Interviewer: The target is the RNA chaperone Hfq from the Terrabacteria group: MATRPQVQDEYLNEARLRKRPVEIVLLGGKSLQGIVECFDAFTIKLRCRRDEVLVFKSAIAVIGPVRARSREH

The starting nanobody, numbered sequentially, is: QVQLQESGGGLVQAGGSLRLSCAASRSLDSFDVLNWYRQPPGMQRELVATILDNGDTDYADSVKGRFTISRDRARNTVYLQMNSLKPEDTGVYYCNALLFESGESELDSYWGQGTQVTVSS

Here is the predicted structure of the unmutated complex.
């Protein structure tokens, strides 16, 4: 299992290196948005506003780019 | 209400420098991500530089080593120092701020009105 190409780690590492915000959709349907600071085999440390949260990979249904709603005047 | 206002654009010869400013109507600490984008003539807007709340930065490959994003929290201002300018850097430069919302699938994105940068050969 761990000897295969780790598509998850490649995605997370690029997001971390490029400072690109991600959306993480949890099992149960709630989502989080933030910056990937680091991760290991089991968890992602996500920076949300000024807080850091640990997201357990086993609780994730989807990870992808954020969607933004423009707020102009 | 969030307002962003860019300034500092103009006409400059290739090889020259400009510093763009983006004044924010509220504390920079209230945003999660601060960006500069540019829109070259006839092209889509592209990300140029990013600064995160913790001070980490990233740049488009085409500007690395030439451009520097920074901020002054006391003046609520984000800067883009542009050195060794090339004609390819011509475009409208936009300040952009992202604010994450807990529990939402979309985040708030705020844009300035843009400032024109023209680099002549």
């Amino acid at each position: 299992m761990a000897t295969r190409p780790q598509v998850q780690d490649e995605y997370l590492n690029e997001a971390r290196l490029r400072k690109r915000p991600v959306e993480i959709v949890l099992l149960g349907g709630k989502s989080l948005q933030g910056i990937v600071e680091c991760f290991d085999a089991f968890t992602i440390k996500l920076r949300c506003r000024r807080d850091e949260v640990l997201v357990f990979k086993s609780a994730i249904a989807v990870i992808g780019p954020v969607r933004a709603r423009s707020r102009e005047h | 209400q969030v307002q962003l206002q860019e300034s500092g654009g103009g006409l400059v010869q290739a090889g020259g420098s400009l510093r763009l400013s983006c004044a924010a109507s509220r504390s920079l600490d209230s945003f999660d991500v601060l960006n500069w984008y540019r829109q070259p003539p006839g092209m889509q807007r592209e990300l140029v530089a990013t600064i995160l709340d913790n001070g980490d930065t990233d740049y488009a490959d085409s500007v690395k080593g030439r451009f520097t994003i920074s901020r002054d929290r006391a003046r609520n201002t984000v800067y883009l120092q542009m050195n060794s300018l090339k004609p390819e850097d011509t475009g409208v430069y936009y300040c952009n701020a992202l604010l994450f919302e807990s529990g939402e699938s979309e985040l708030d994105s705020y844009w300035g009105q843009g400032t024109q940068v023209t680099v002549s050969s």

All structures and binding changes here are computed, and none is confirmed by measurement.

The first candidate carries Asp29→Arg in the nanobody's CDR1 and Asn54→Val in CDR2. Should these mutations be avoided?

Designer: Yes, predicted binding drops. Neither design has a reliable pose, so contacts cannot explain why.

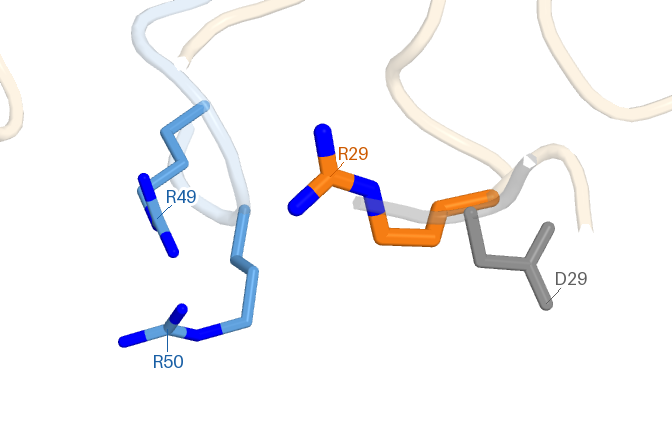
Asp29→Arg with target Arg49 and Arg50, showing the old side chain in gray, the new in orange and target residues in blue. These views use one predicted model apiece and draw its polar contacts as dashes; the discussion ignores those that don't recur across predictions.

Interviewer: Would Val33→Phe, Asp58→Asn, Leu99→Arg and Phe100→Leu, spanning all three loops, be expected to raise or lower binding relative to the start?

Designer: Lower it, most likely. The placement remains too uncertain to interpret.

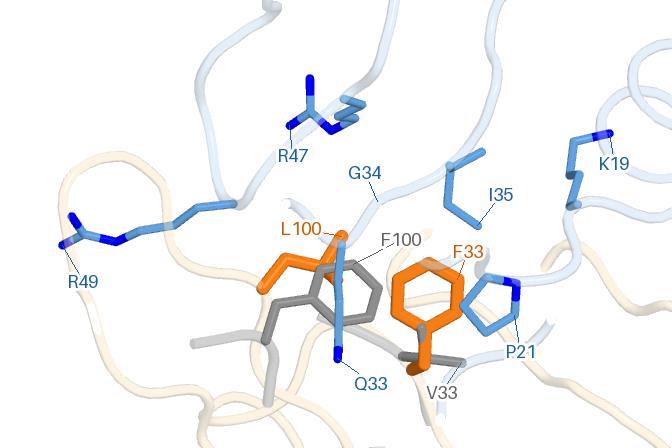
Phe100→Leu and Val33→Phe with target Pro21, Gln33 and Ile35.

Interviewer: How would you characterise Asp32→Ala in CDR1 with Glu106→Thr, Leu107→Lys and Tyr110→Leu in CDR3?

Designer: Unfavourable: modelled binding suffers. Losing acids and adding lysine might suit this arginine-rich target poorly, but no dependable pose supports that.

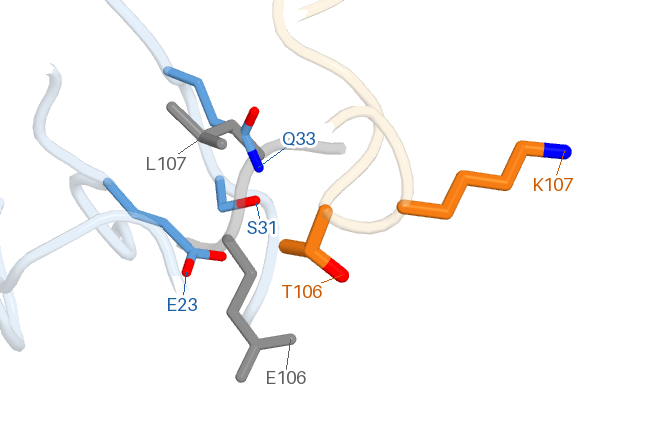
Leu107→Lys and Glu106→Thr with target Glu23, Ser31 and Gln33, the old binder overlaid on the new pose.

Interviewer: Are Asn54→Arg, Asp58→Tyr, Glu101→Asp and Ser109→Trp, in CDR2 and CDR3, tolerated?

Designer: No, predicted affinity falls, again without a credible pose. The starting design remains the current lead.

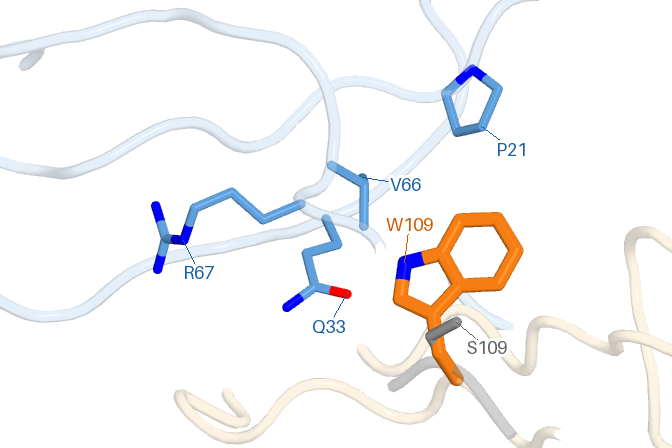
Ser109→Trp with target Pro21, Gln33, Val66 and Arg67, the old binder overlaid on the new pose.

Interviewer: Is weaker binding predicted for Ser30→Phe in CDR1 with Leu107→Val in CDR3?

Designer: No, far better binding is predicted, and this becomes the current lead. A well-defined pose appears, with Phe30's backbone hydrogen-bonding to target Arg49. Val107 rests against the target's Gln33, Val66 and Ala68 and pairs backbones with Arg67 and Arg69. Valine favours extended strands, which may help this pairing, though neither mutation is tested alone.

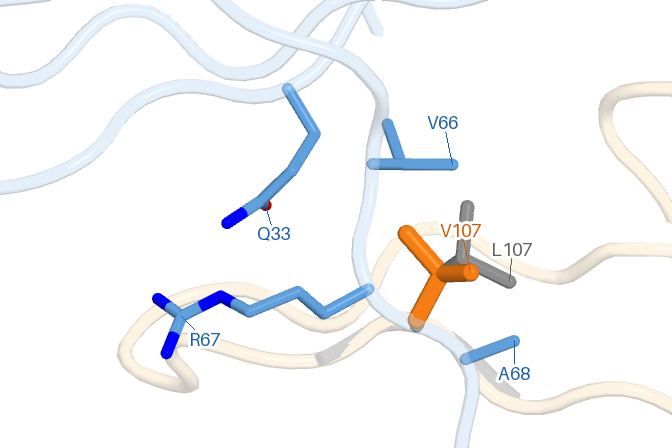
Leu107→Val with target Gln33, Val66, Arg67 and Ala68.

Interviewer: In CDR2, Leu52 lies against target Lys19 and Ile35, and Tyr59 makes a backbone hydrogen bond to Arg18. Should Leu52→Ile with Tyr59→Arg be avoided?

Designer: No, the pair boosts predicted binding and is carried forward. Both positions keep their contacts. Binder Asp53 gains a hydrogen bond to target Arg50's backbone, while Asp58 leaves Lys19. A small loop adjustment may be responsible.

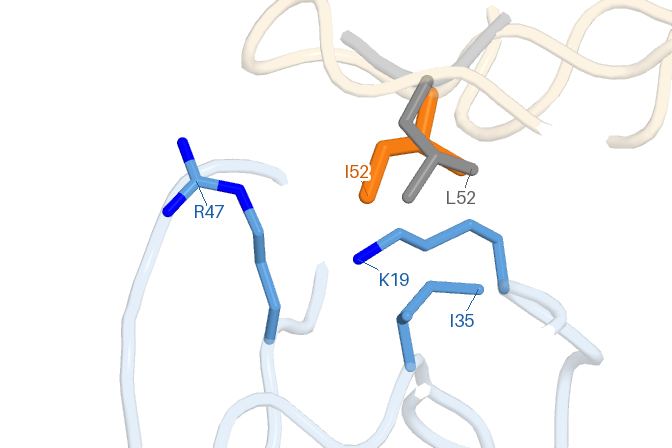
Leu52→Ile with target Lys19, Ile35 and Arg47.

Interviewer: Binder Asp32 and Asp56 form salt bridges with target Arg49 and Lys19, respectively. Would Asp32→His, Asp56→Ser, Arg59→Lys and Val107→Ile be expected to raise or lower binding?

Designer: Lower it sharply, most likely. Lys59 and Ile107 preserve the old contacts, but both salt bridges vanish, as do the hydrogen bonds from positions 32 and 53. Losing charge pairing is the likeliest cause.

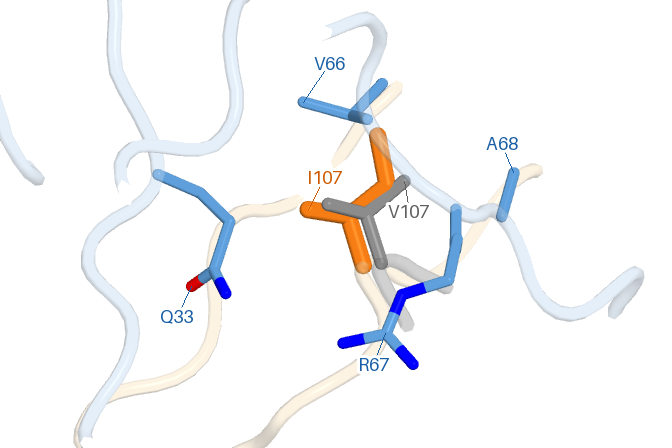
Val107→Ile with target Gln33, Val66, Arg67 and Ala68.

Interviewer: Binder Thr50 touches target Lys19, Phe100 covers Pro21, Gln33, Gly34 and Ile35, and Tyr110 meets Arg71. Characterise Thr50→Ser, Phe100→Val, Val107→Leu and Tyr110→Arg.

Designer: Very unfavourable: modelled binding suffers and the pose becomes unreliable. Two aromatic contacts and the strand-pairing valine change together, so any could contribute.

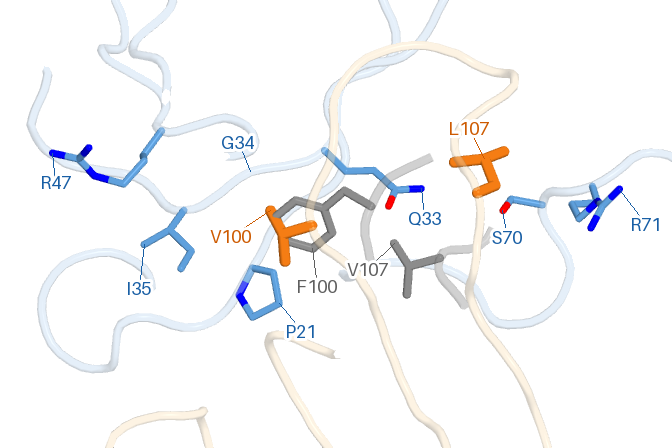
Phe100→Val and Val107→Leu with target Pro21, Gln33, Ile35 and Arg71.

Interviewer: Binder Asn54 leans on target Arg47. Is Asn54→Glu tolerated alongside Phe100→Gly?

Designer: No, much of the predicted affinity is lost, along with any clear pose. Glutamate ought to suit a neighbouring arginine, so I suspect glycine, which leaves the Pro21 patch uncovered and loosens the loop.

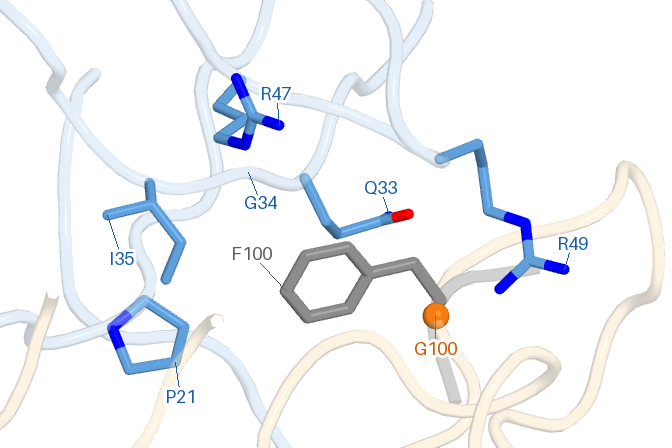
Phe100→Gly, overlaid on the earlier pose, with target Pro21, Gln33, Gly34 and Ile35.

Interviewer: Binder Asp29 forms a salt bridge with target Arg50, Glu106 with Arg69, and Asp108 with Arg69 and Arg71. Glu101 grazes Gln33. Is weaker binding expected from Asp29→Glu, Glu101→Ser, Glu106→Trp and Asp108→Trp?

Designer: No, comparable binding is expected, and the current lead stays. Those bridges go, as does Asp32's hydrogen bond. However, Trp106 lies against Arg69, Trp108 against Arg69 and Arg71, and Ser101 and Trp106 make backbone hydrogen bonds to Gln33. Aromatic rings pack well on arginine, which may compensate.

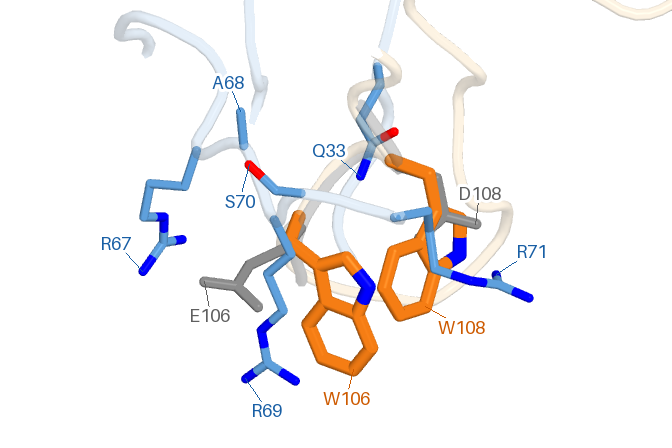
Glu106→Trp and Asp108→Trp with target Gln33, Arg69 and Arg71.

Interviewer: Should Asp29→Glu be avoided when combined with Val107→Asp, at the position facing target Val66 and Ala68?

Designer: Yes, predicted binding drops steeply and no trustworthy pose remains. Glu29 also appears in the previous, neutral candidate, which points to Asp107. It would put a charge against nonpolar side chains, and aspartate favours strands poorly.

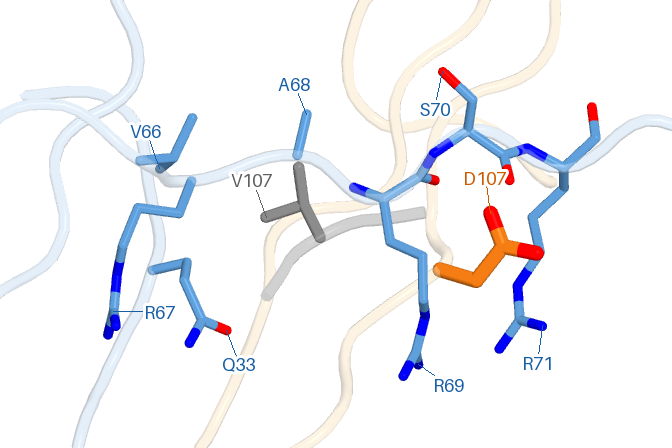
Val107→Asp, overlaid on the earlier pose, with target Gln33, Val66 and Ala68.

Interviewer: Binder Ile52 contacts target Lys19 and Ile35, and Asp53 bridges to Arg47 and touches Arg50. Glu101 only brushes Gln33, and Ser102 has no lasting partner. Would Ile52→Leu, Asp53→Gln, Glu101→Arg and Ser102→Asp be predicted to raise or lower binding?

Designer: Raise it, most likely, making this the current lead. Leu52 keeps the same partners and Gln53 disengages. Arg101 makes a backbone hydrogen bond to Gln33, and Asp102 takes over the Arg50 salt bridge from Asp29. Binder Leu99 and Phe100 now reach Arg49 and Asp58 regains Lys19, though Asp32 loses its hydrogen bond. A more closely seated CDR3 may outweigh the losses.

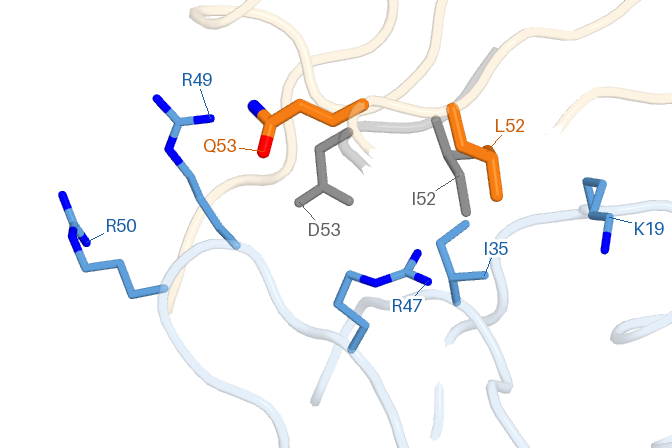
Ile52→Leu and Asp53→Gln with target Lys19, Ile35, Arg47 and Arg50.

Interviewer: Binder Ser109 pairs backbones with target Arg69 and Arg71. Characterise Ser109→Ile together with Asn54→Arg, Phe100→Leu and Arg101→Lys.

Designer: Strongly unfavourable for predicted binding. Ile109 keeps the pairing and adds contact with Ala68 and Ser70, but Leu100 only skims the patch that phenylalanine covered. Arg54 sits near target Arg47 and Lys101 near Arg71, so repulsion probably compounds the poorer packing.

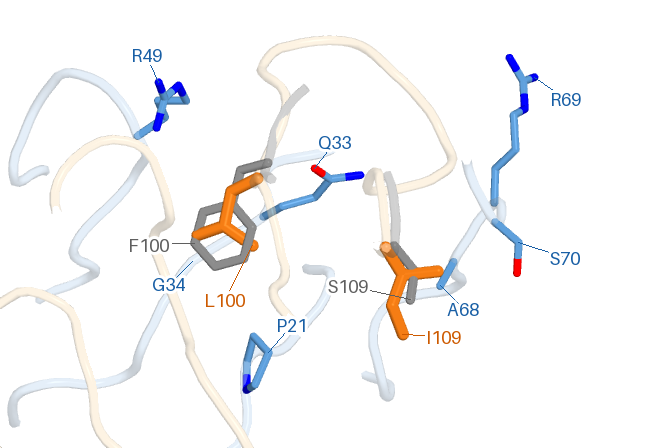
Phe100→Leu and Ser109→Ile with target Pro21, Gln33, Ala68 and Ser70.

Interviewer: Binder Leu99 touches target Arg49, Ser105 makes a backbone hydrogen bond to Arg67, and Glu106 bonds to Gln33 and Arg69. Are Arg59→Lys, Leu99→Phe, Ser105→Tyr and Glu106→Asp tolerated?

Designer: No, computed affinity falls a long way. Lys59 and Phe99 retain their contacts, but Tyr105 loses the Arg67 bond, and the shorter Asp106 loses both the Gln33 bond and the Arg69 salt bridge. Binder Arg101 also approaches Arg69. Unlike the earlier tryptophan, aspartate offers no broad surface in return, which may matter.

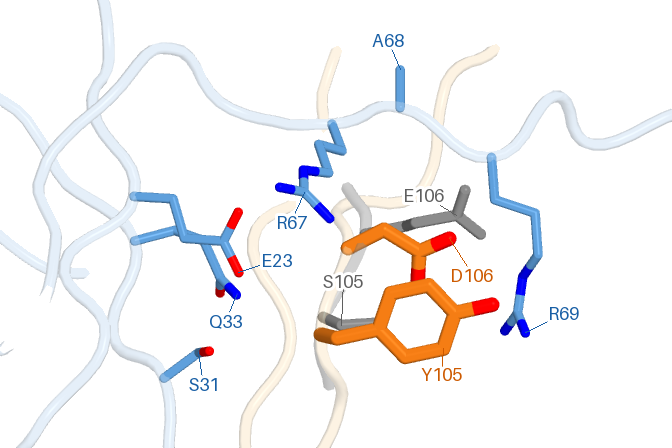
Glu106→Asp and Ser105→Tyr with target Glu23, Gln33, Arg67 and Arg69.

Interviewer: Binder Leu52 sits on target Lys19 and Ile35, while Leu98 hardly reaches Pro21. Is weaker binding predicted for Leu52→Arg with Leu98→Met?

Designer: Yes, far weaker binding is predicted, with no settled pose. Arginine is the likelier cause, bringing positive charge beside Lys19 where leucine and isoleucine both fit.

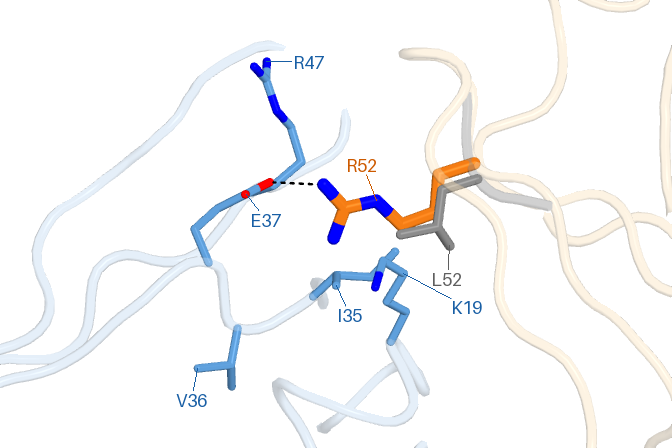
Leu52→Arg with target Lys19, Ile35, Glu37 and Arg47.

Interviewer: Binder Asp32 and Asp102 form salt bridges with target Arg49 and Arg50, respectively. Should Asp32→Leu with Asp102→Arg be avoided?

Designer: Yes, predicted binding plunges and the placement becomes uncertain. Both neighbouring arginines lose their acidic partners, and Arg102 probably adds repulsion.

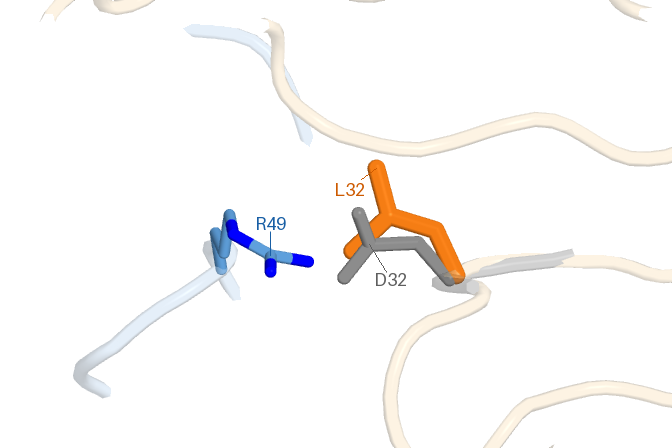
Asp32→Leu, overlaid on the earlier pose, with target Arg49.

Interviewer: Binder Arg101 and Glu104 both make backbone hydrogen bonds to target Gln33. Would Arg101→Gln, Asp102→Gly, Glu104→Ala and Val107→Ile be expected to raise or lower binding?

Designer: Lower it, most likely. Ala104 and Ile107 keep the old contacts. Gly102 gains a backbone bond to Gln33, but positions 101 and 106 lose theirs, and Asp56 leaves Lys19. The Arg50 salt bridge also disappears, plausibly contributing to the decline.

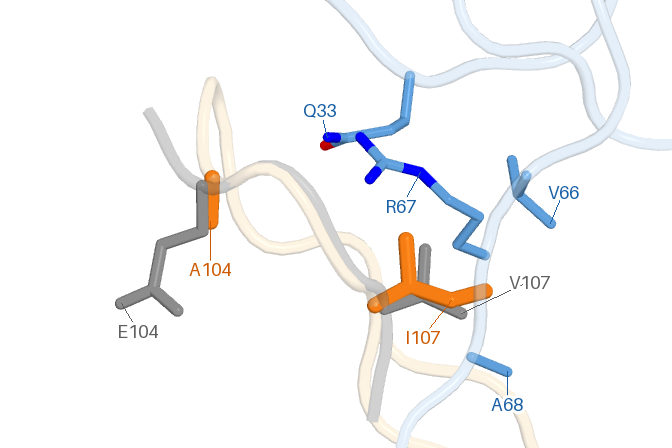
Val107→Ile and Glu104→Ala with target Gln33, Val66, Arg67 and Ala68.

Interviewer: Which design comes out best overall?

Designer: The one carrying Ser30→Phe, Asp53→Gln, Tyr59→Arg, Glu101→Arg, Ser102→Asp and Leu107→Val, with leucine restored at 52. It has a well-defined interface and is predicted to bind far better than the start.

Its sequence is: QVQLQESGGGLVQAGGSLRLSCAASRSLDFFDVLNWYRQPPGMQRELVATILQNGDTDRADSVKGRFTISRDRARNTVYLQMNSLKPEDTGVYYCNALLFRDGESEVDSYWGQGTQVTVSS

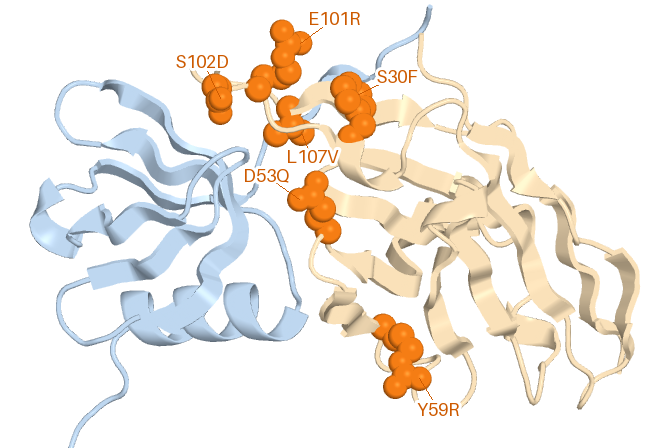
The final complex, with the target pale blue, the binder pale orange and side chains that differ from the start as orange spheres.

Interviewer: What does this target want from a binder?

Designer: The predictions favour a CDR3 that pairs backbones with target Arg67, Arg69 and Arg71 through binder positions 107 and 109. Valine suits 107, while isoleucine keeps the contacts but appears only in candidates predicted to be weaker. They also favour phenylalanine at 100 over the target's Pro21 patch, and leucine or isoleucine at 52 against Lys19 and Ile35. Phe30 accompanies the largest gain, though its own share is unknown.

Around that core, binder acids meet target arginines: Asp32 with Arg49, Asp102 with Arg50, Asp58 and Asp61 with Arg18, Glu106 with Arg69, and Asp108 with Arg71. Tryptophans may substitute at 106 and 108, without a predicted gain.

Since the mutations come in groups, these individual roles are inferences. The predictions argue against shrinking Phe100, placing charge at 52 or 107, removing salt bridges without compensation, and pointing positive side chains at the target's arginines.